Biochemist: The target is a cupin domain protein from Bacteroidota, annotated as a QdtA sugar 3,4-ketoisomerase, and the binder is a nanobody.

Target sequence: MEGEPKIIEMEMHGKEEEGYLSIFENQKVLPLIKRVFWTYHTPKDVTRGKHAHLETEMILIAVAGSIDINTIDALGKKNEFQLSTPNQGLYIPKMCWHEMKYSIGAVQLVLSSTIYDEKDYIRSFSTFSDLIKI

Starting nanobody: EVQLVESGGGLVQPGGSLRLSCAASGFIFEFVVMAWYRQAPGKGRELVAGIFINGTTLYADSVKGRFTISRDNAKNTLYLQMNSLRPEDTAVYYCAAYLRSPGDPSIDTKYWGQGTLVTVSS

Predicted structure:
Amino acid sequence: MEGEPKIIEMEMHGKEEEGYLSIFENQKVLPLIKRVFWTYHTPKDVTRGKHAHLETEMILIAVAGSIDINTIDALGKKNEFQLSTPNQGLYIPKMCWHEMKYSIGAVQLVLSSTIYDEKDYIRSFSTFSDLIKI
Amino acid sequence: EVQLVESGGGLVQPGGSLRLSCAASGFIFEFVVMAWYRQAPGKGRELVAGIFINGTTLYADSVKGRFTISRDNAKNTLYLQMNSLRPEDTAVYYCAAYLRSPGDPSIDTKYWGQGTLVTVSS
Repeated sequence: MEGEPKIIEMEMHGKEEEGYLSIFENQKVLPLIKRVFWTYHTPKDVTRGKHAHLETEMILIAVAGSIDINTIDALGKKNEFQLSTPNQGLYIPKMCWHEMKYSIGAVQLVLSSTIYDEKDYIRSFSTFSDLIKI
Repeated sequence: EVQLVESGGGLVQPGGSLRLSCAASGFIFEFVVMAWYRQAPGKGRELVAGIFINGTTLYADSVKGRFTISRDNAKNTLYLQMNSLRPEDTAVYYCAAYLRSPGDPSIDTKYWGQGTLVTVSS
């Protein structure tokens, strides 16, 4: 199933004087999570990602700071997203090129539908661009 | 030295079948994205099917359901099974390999075979 990248709203509970809890559960867009990881201390001018996945779907969450994400989906449509609150995630479908830049101190949590498999990566933009034209 | 050698082309009647092969050497086959392209007379070269290193396949709409791309990593061979052939499938068919450029891992260079002619005619 191919889809578009999109912002996902998650439950948020709490108040300013006590803090907040954000919850990812009972979501249709990522029915199975096989891998969770996070990135942190990324310098401001460093771009992460720069790939697409053949089978992996993900949700990106800015648990601290902000993240700017540029995407190109399987139809070649370009989108720009910003994650700046912990109760929002960005769904990244399969065959969706993505690149991220981070604010100072940002922490990106990633929920992934697969375990790590290098064969699932398309790390060459020229190959991705060439083959999505089908 | 990278080599791609296509075979299996020929003359076939509409509705017939052919199986193309591409023998590959000069690189580690199982880690390379492979594709079939075709070029009809007077037209540009177009992508027909691709196969990724995890086995995922892609097809042009014009061949979906009729053509099957596959690979045999033990034999370093790419295949294209072509069923229900039509006159508009007449073309030179090319094997392509997407090899990582030495100086930039974000760029692949396409390597081509010499092609094999498929003619679909009454």

Where is the site?

Structural biologist: The nanobody sits over helices and loops, around target L54, E55 and the stretch from K119 to I134. Every structure and outcome here is a computed view of the interface, with no laboratory measurement behind it. Numbering runs sequentially along each chain, without an antibody scheme.

Biochemist: Binder S106, in CDR3, hydrogen-bonds through its backbone to target S124 and F125. Does S106L make a weaker binder?

Structural biologist: Not weaker, just equivalent in the prediction, so the starting design remains the current lead. Leucine keeps those bonds, which need no particular side chain, and adds contact with target K50 and W97 to no evident benefit.

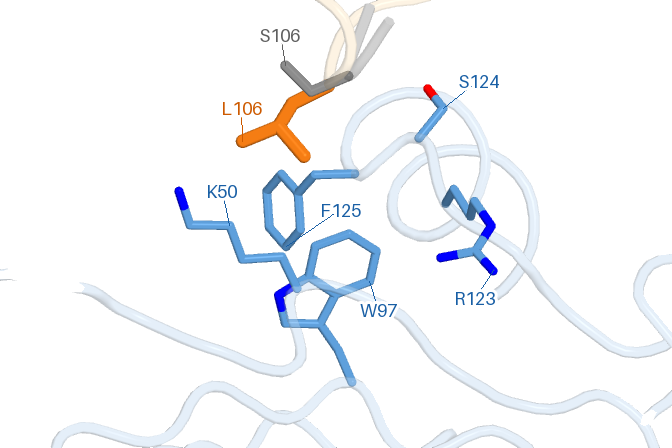
S106L near target K50, W97, S124 and F125, with the old side chain gray, the new one orange and target residues blue. In every panel, a dashed line is a polar contact in that particular model; the description keeps to bonds found in a majority of the models.

Biochemist: Binder K110, in CDR3, forms a salt bridge with target D130. Is K110R positive, negative or null for affinity?

Structural biologist: Null is the prediction, and lysine stays. Arginine makes the same bridge, so either positive side chain seems to serve.

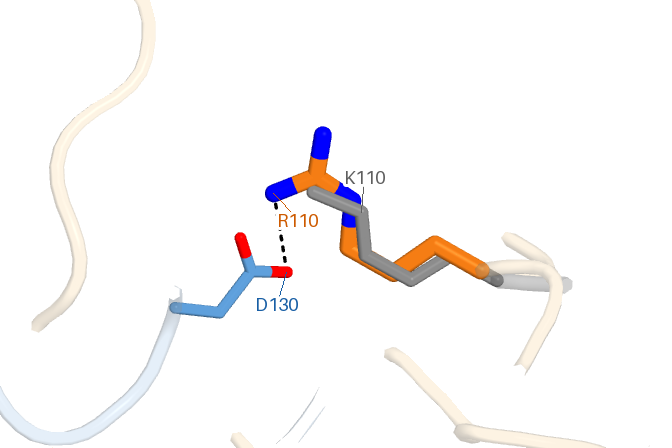
K110R beside target D130.

Biochemist: Y98 in CDR3 rests against target T127 and D130 and hydrogen-bonds to the latter. How does Y98S affect recognition?

Structural biologist: Predicted recognition suffers badly, so tyrosine stays. The mutant cannot be placed reliably on the target. Serine keeps a hydroxyl but probably lacks the reach and packing surface of the ring.

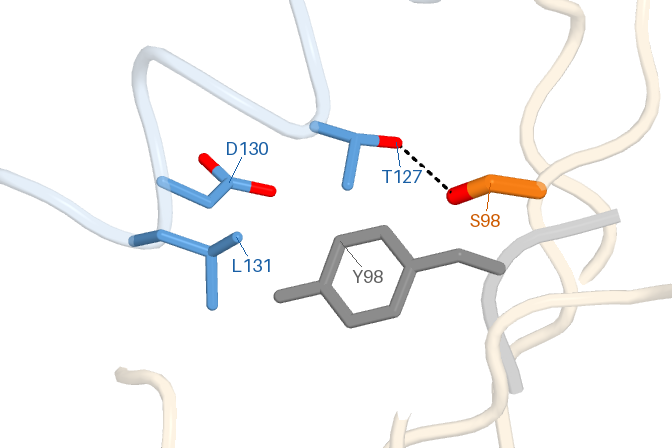
Y98S with target T127, D130 and L131.

Biochemist: T56 in CDR2 touches target L54 and hydrogen-bonds to E55. In CDR3, I107 grazes target S124 and S126, while T109 has no consistent partner. Tighter or looser after T56V, I107V and T109I together?

Structural biologist: Tighter, as modelled, and this mutant becomes the current lead. V56 lies against target L54 and E55, V107 skims S124, and I109 still lacks a partner. Binder S106 loses its backbone bonds, and binder V33 its contact with target T127. Valine may suit the neighbouring leucine, but no single mutation can take the credit.

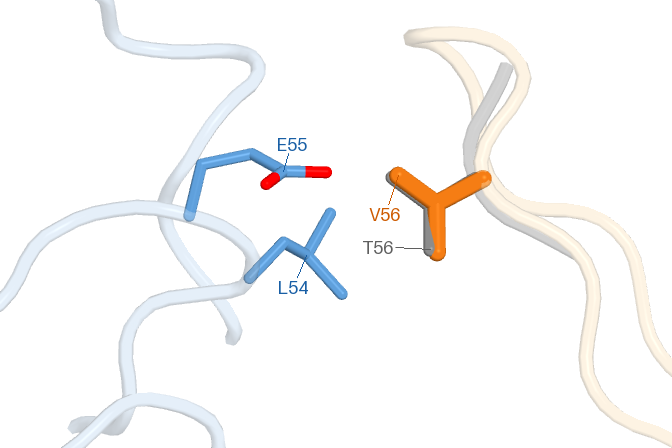
T56V beside target L54 and E55.

Biochemist: L99 in CDR3 makes no lasting contact with the target. Does L99V favour or disfavour binding?

Structural biologist: It favours predicted binding and joins the current lead. Valine makes no lasting contact either, so the contacts don't explain the gain.

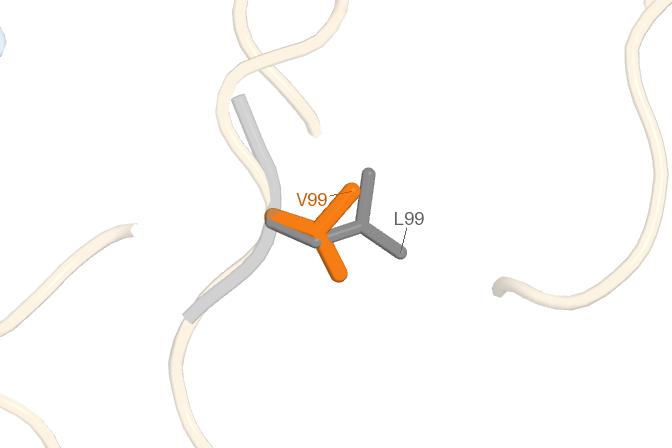
L99V, with no target residue near enough to draw.

Biochemist: F52 in CDR2 nestles among target L54, I122 and L131. Does F52R weaken binding?

Structural biologist: Yes, it is predicted to be much weaker, and phenylalanine stays. No trustworthy binding arrangement emerges, probably because a charged group is poorly accommodated among those hydrophobic side chains.

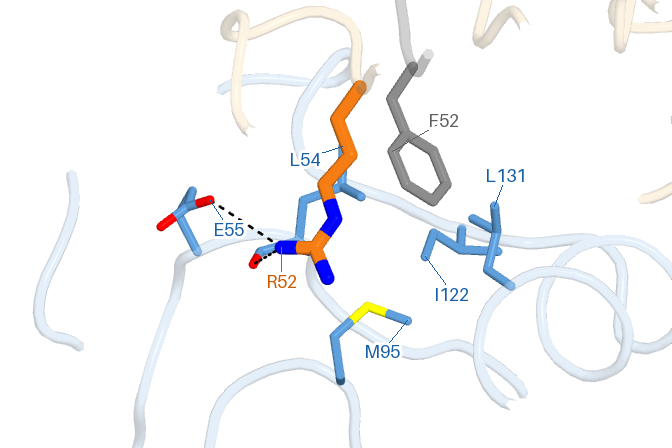
F52R with target L54, E55, M95, I122 and L131.

Biochemist: Back to binder Y98, with its ring against target T127 and D130 and its hydrogen bond to D130. How would you rate Y98Q for affinity?

Structural biologist: Strongly negative in the prediction, so it is dropped. The mutant's placement is uncertain. Glutamine can hydrogen-bond and reaches further than serine, which suggests that polarity cannot replace the aromatic ring.

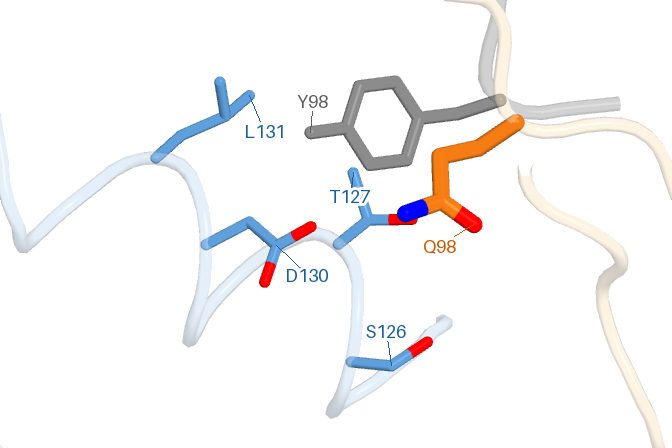
Y98Q laid onto the earlier design's pose, with target S126, T127, D130 and L131.

Biochemist: Binder F52 contacts target L54, I122 and L131, its CDR2 neighbour N54 touches target K119, and V107 brushes target S124. What do F52Y, N54Y and V107L together do to recognition?

Structural biologist: Computed recognition suffers greatly, and the current lead stands. There is no dependable pose to read contacts from. A hydroxyl in the hydrophobic patch or extra bulk at 54 could be responsible, but the mutations can't be separated.

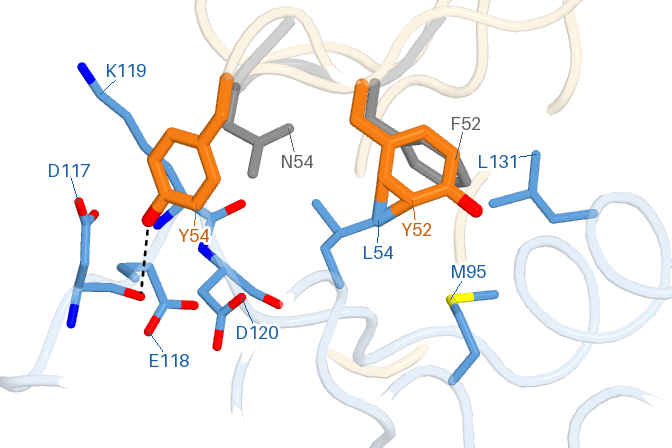
N54Y and F52Y with target residues including L54, K119, D120 and L131.

Biochemist: L58 in CDR2 leans on target L131 and I134. Tighter or looser after L58V?

Structural biologist: Tighter, by prediction, and it is carried forward. Valine keeps those partners, while binder V33 regains target T127 and binder V56 picks up L54 again, a contact that comes and goes. A shorter side chain may let its neighbours settle closer.

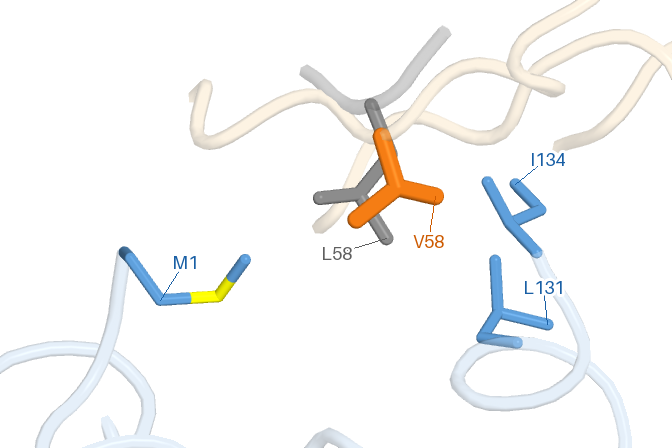
L58V with target M1, L131 and I134.

Biochemist: Binder V107 only just reaches target S124. Does going back with V107I favour or disfavour binding?

Structural biologist: It is expected to do neither, so valine stays. Isoleucine meets S124 just as lightly, and an extra carbon probably matters little at this edge.

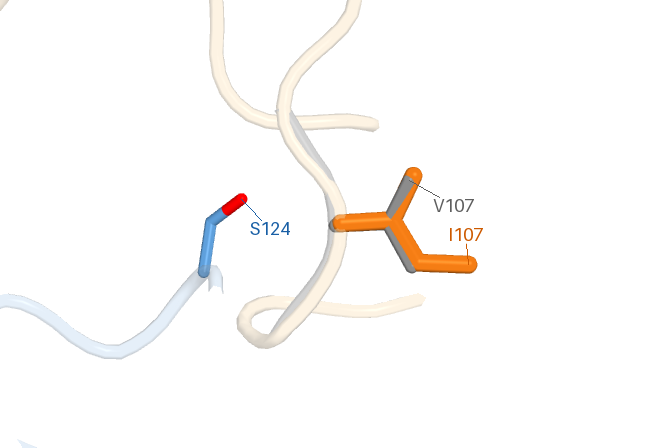
V107I beside target S124.

Biochemist: F29 in CDR1 has no regular contact with the target. Is the F29S mutant a weaker binder?

Structural biologist: Not weaker; it is predicted to be stronger, in fact, and becomes the current lead. Serine doesn't engage the target either, though binder V33 shifts from target T127 to L131. An effect on loop shape is possible, but the contacts give no clear explanation.

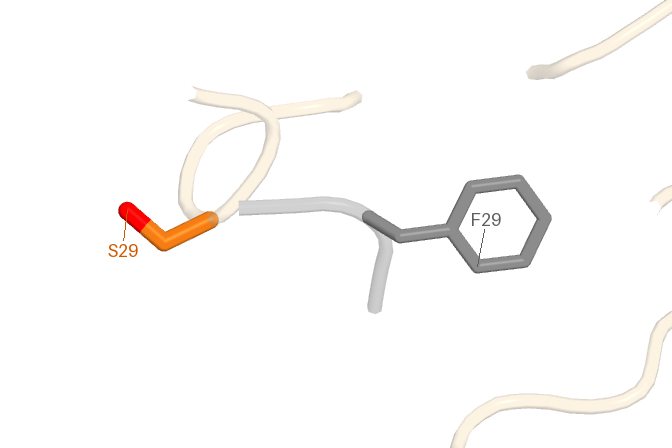
F29S, with the old binder laid onto the new pose and no target residue near enough to draw.

Biochemist: Binder V56 now rests against target E55. Is V56A positive, negative or null for affinity?

Structural biologist: Null, as computed, and valine is retained. Alanine loses steady contact, but binder N54 touches target L54 and hydrogen-bonds to E55, and binder R100 bonds to the backbone of target Y121. Those gains may offset the loss.

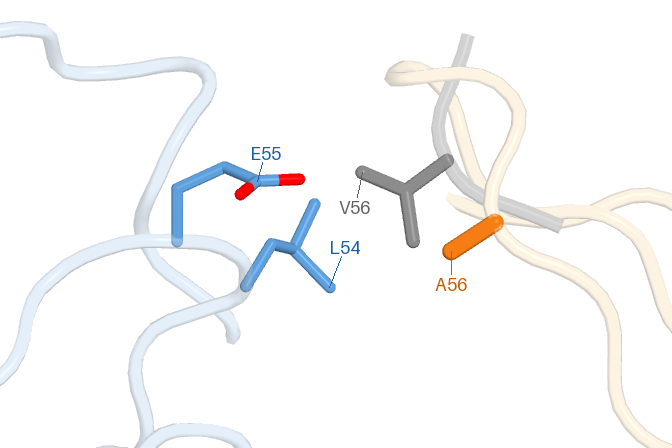
V56A beside target L54 and E55.

Biochemist: D108 in CDR3 sits against target S124 and hydrogen-bonds to T127. Can you help me understand how D108S affects recognition?

Structural biologist: Modelled recognition suffers, so aspartate stays. Serine hydrogen-bonds to both S124 and T127, so simply making those bonds seems insufficient. The carboxylate may be a better acceptor for these hydroxyls.

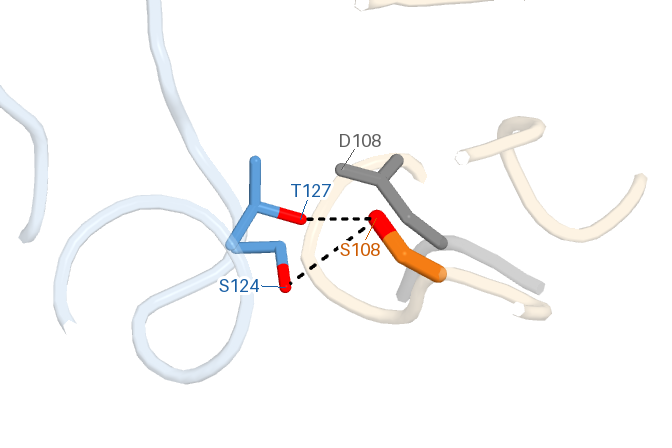
D108S with target S124 and T127.

Biochemist: Take binder F52 again, in its patch of target L54, I122 and L131. Tighter or looser after F52D?

Structural biologist: Far looser in the prediction, and it is set aside. Aspartate keeps only L54 and lies near the similarly charged target D120, while binder Y98 loses a contact it had acquired with target L131. New hydrogen bonds, from binder N54 to target D117 and binder R100 to the Y121 backbone, don't compensate. With either charge faring badly, lost hydrophobic packing is the likely common cause.

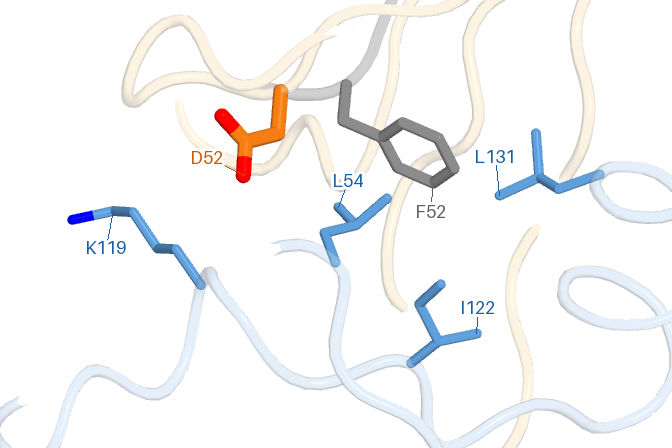
F52D with target L54, K119, I122 and L131.

Biochemist: In the current lead, V58 touches only target I134. Does the reversal V58L favour or disfavour binding?

Structural biologist: Neither, as modelled, so valine remains. Leucine reaches target L131 as well as I134, while binder Y98 loses L131, perhaps an even trade. Valine's earlier advantage may depend on the surrounding sequence.

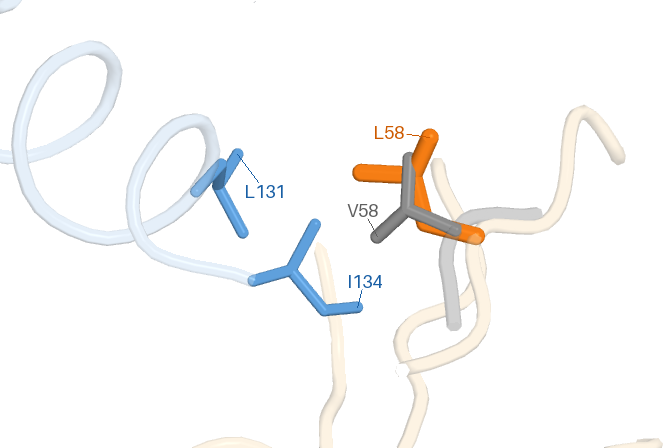
V58L beside target L131 and I134.

Biochemist: Binder V56 touches target E55, V58 touches target I134, and V99 has no stable partner. Do V56S, V58L and V99L together weaken binding?

Structural biologist: Not weaker, just comparable in predicted strength, and the current lead is unchanged. S56 hydrogen-bonds to E55, L58 keeps I134, and L99 remains unengaged. Binder R100 bonds to the target's Y121 backbone, while binder F52 loses target I122 and binder Y98 loses target L131. These changes may cancel, though the individual effects are unresolved.

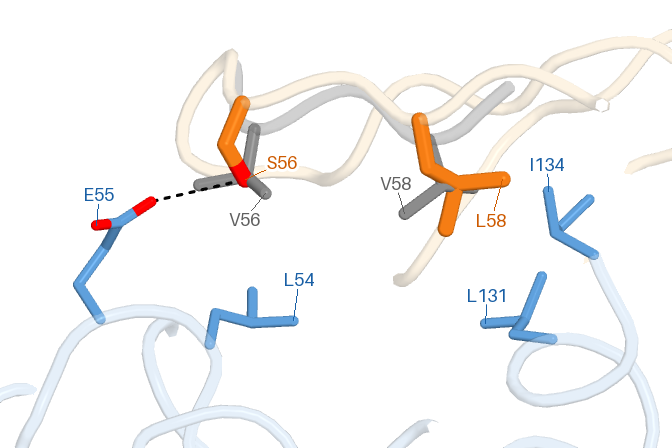
V58L and V56S with target L54, E55, L131 and I134.

Biochemist: Which design comes out best overall?

Structural biologist: The one carrying F29S, T56V, L58V, L99V, I107V and T109I. It is predicted to bind far better than the start, with a confidently modelled interface.

Final nanobody: EVQLVESGGGLVQPGGSLRLSCAASGFISEFVVMAWYRQAPGKGRELVAGIFINGVTVYADSVKGRFTISRDNAKNTLYLQMNSLRPEDTAVYYCAAYVRSPGDPSVDIKYWGQGTLVTVSS

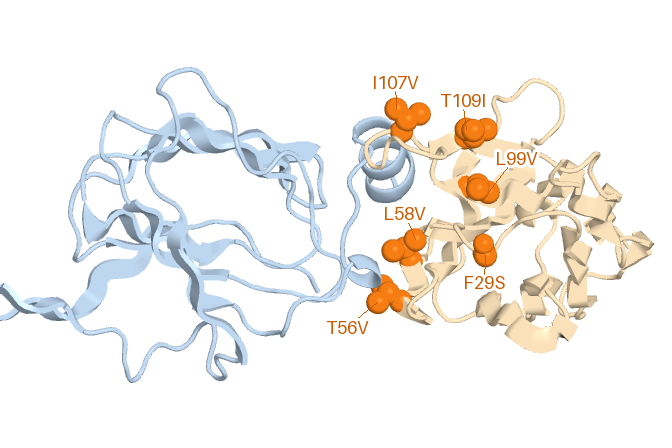
The whole final complex, with the target pale blue, the binder pale orange and side chains that differ from the start as orange spheres.

Biochemist: So what does this target want from a binder?

Structural biologist: The predictions favour aromatic anchors at binder 52 and 98: phenylalanine against target L54, I122 and L131, and tyrosine across target T127, D130 and L131, hydrogen-bonding to D130. Binder V33, framework L47 and an aliphatic residue at 58 extend the hydrophobic cover over target L131 and I134, while binder I53 rests on target K119.

On the polar side, they prefer aspartate to serine at binder 108, beside target S124 and T127, and accept lysine or arginine at 110, opposite target D130. Binder R100 forms a salt bridge with target E118 but also lies near the positive R123, and no mutant tests its worth.

Binder 56, 106 and 107 tolerate some variation, and smaller residues at 29 and 99 can help without steady target contact. What the predictions disfavour most is putting a charge at 52, replacing the ring at 98 with a smaller polar group, or combining tyrosines at 52 and 54 with leucine at 107.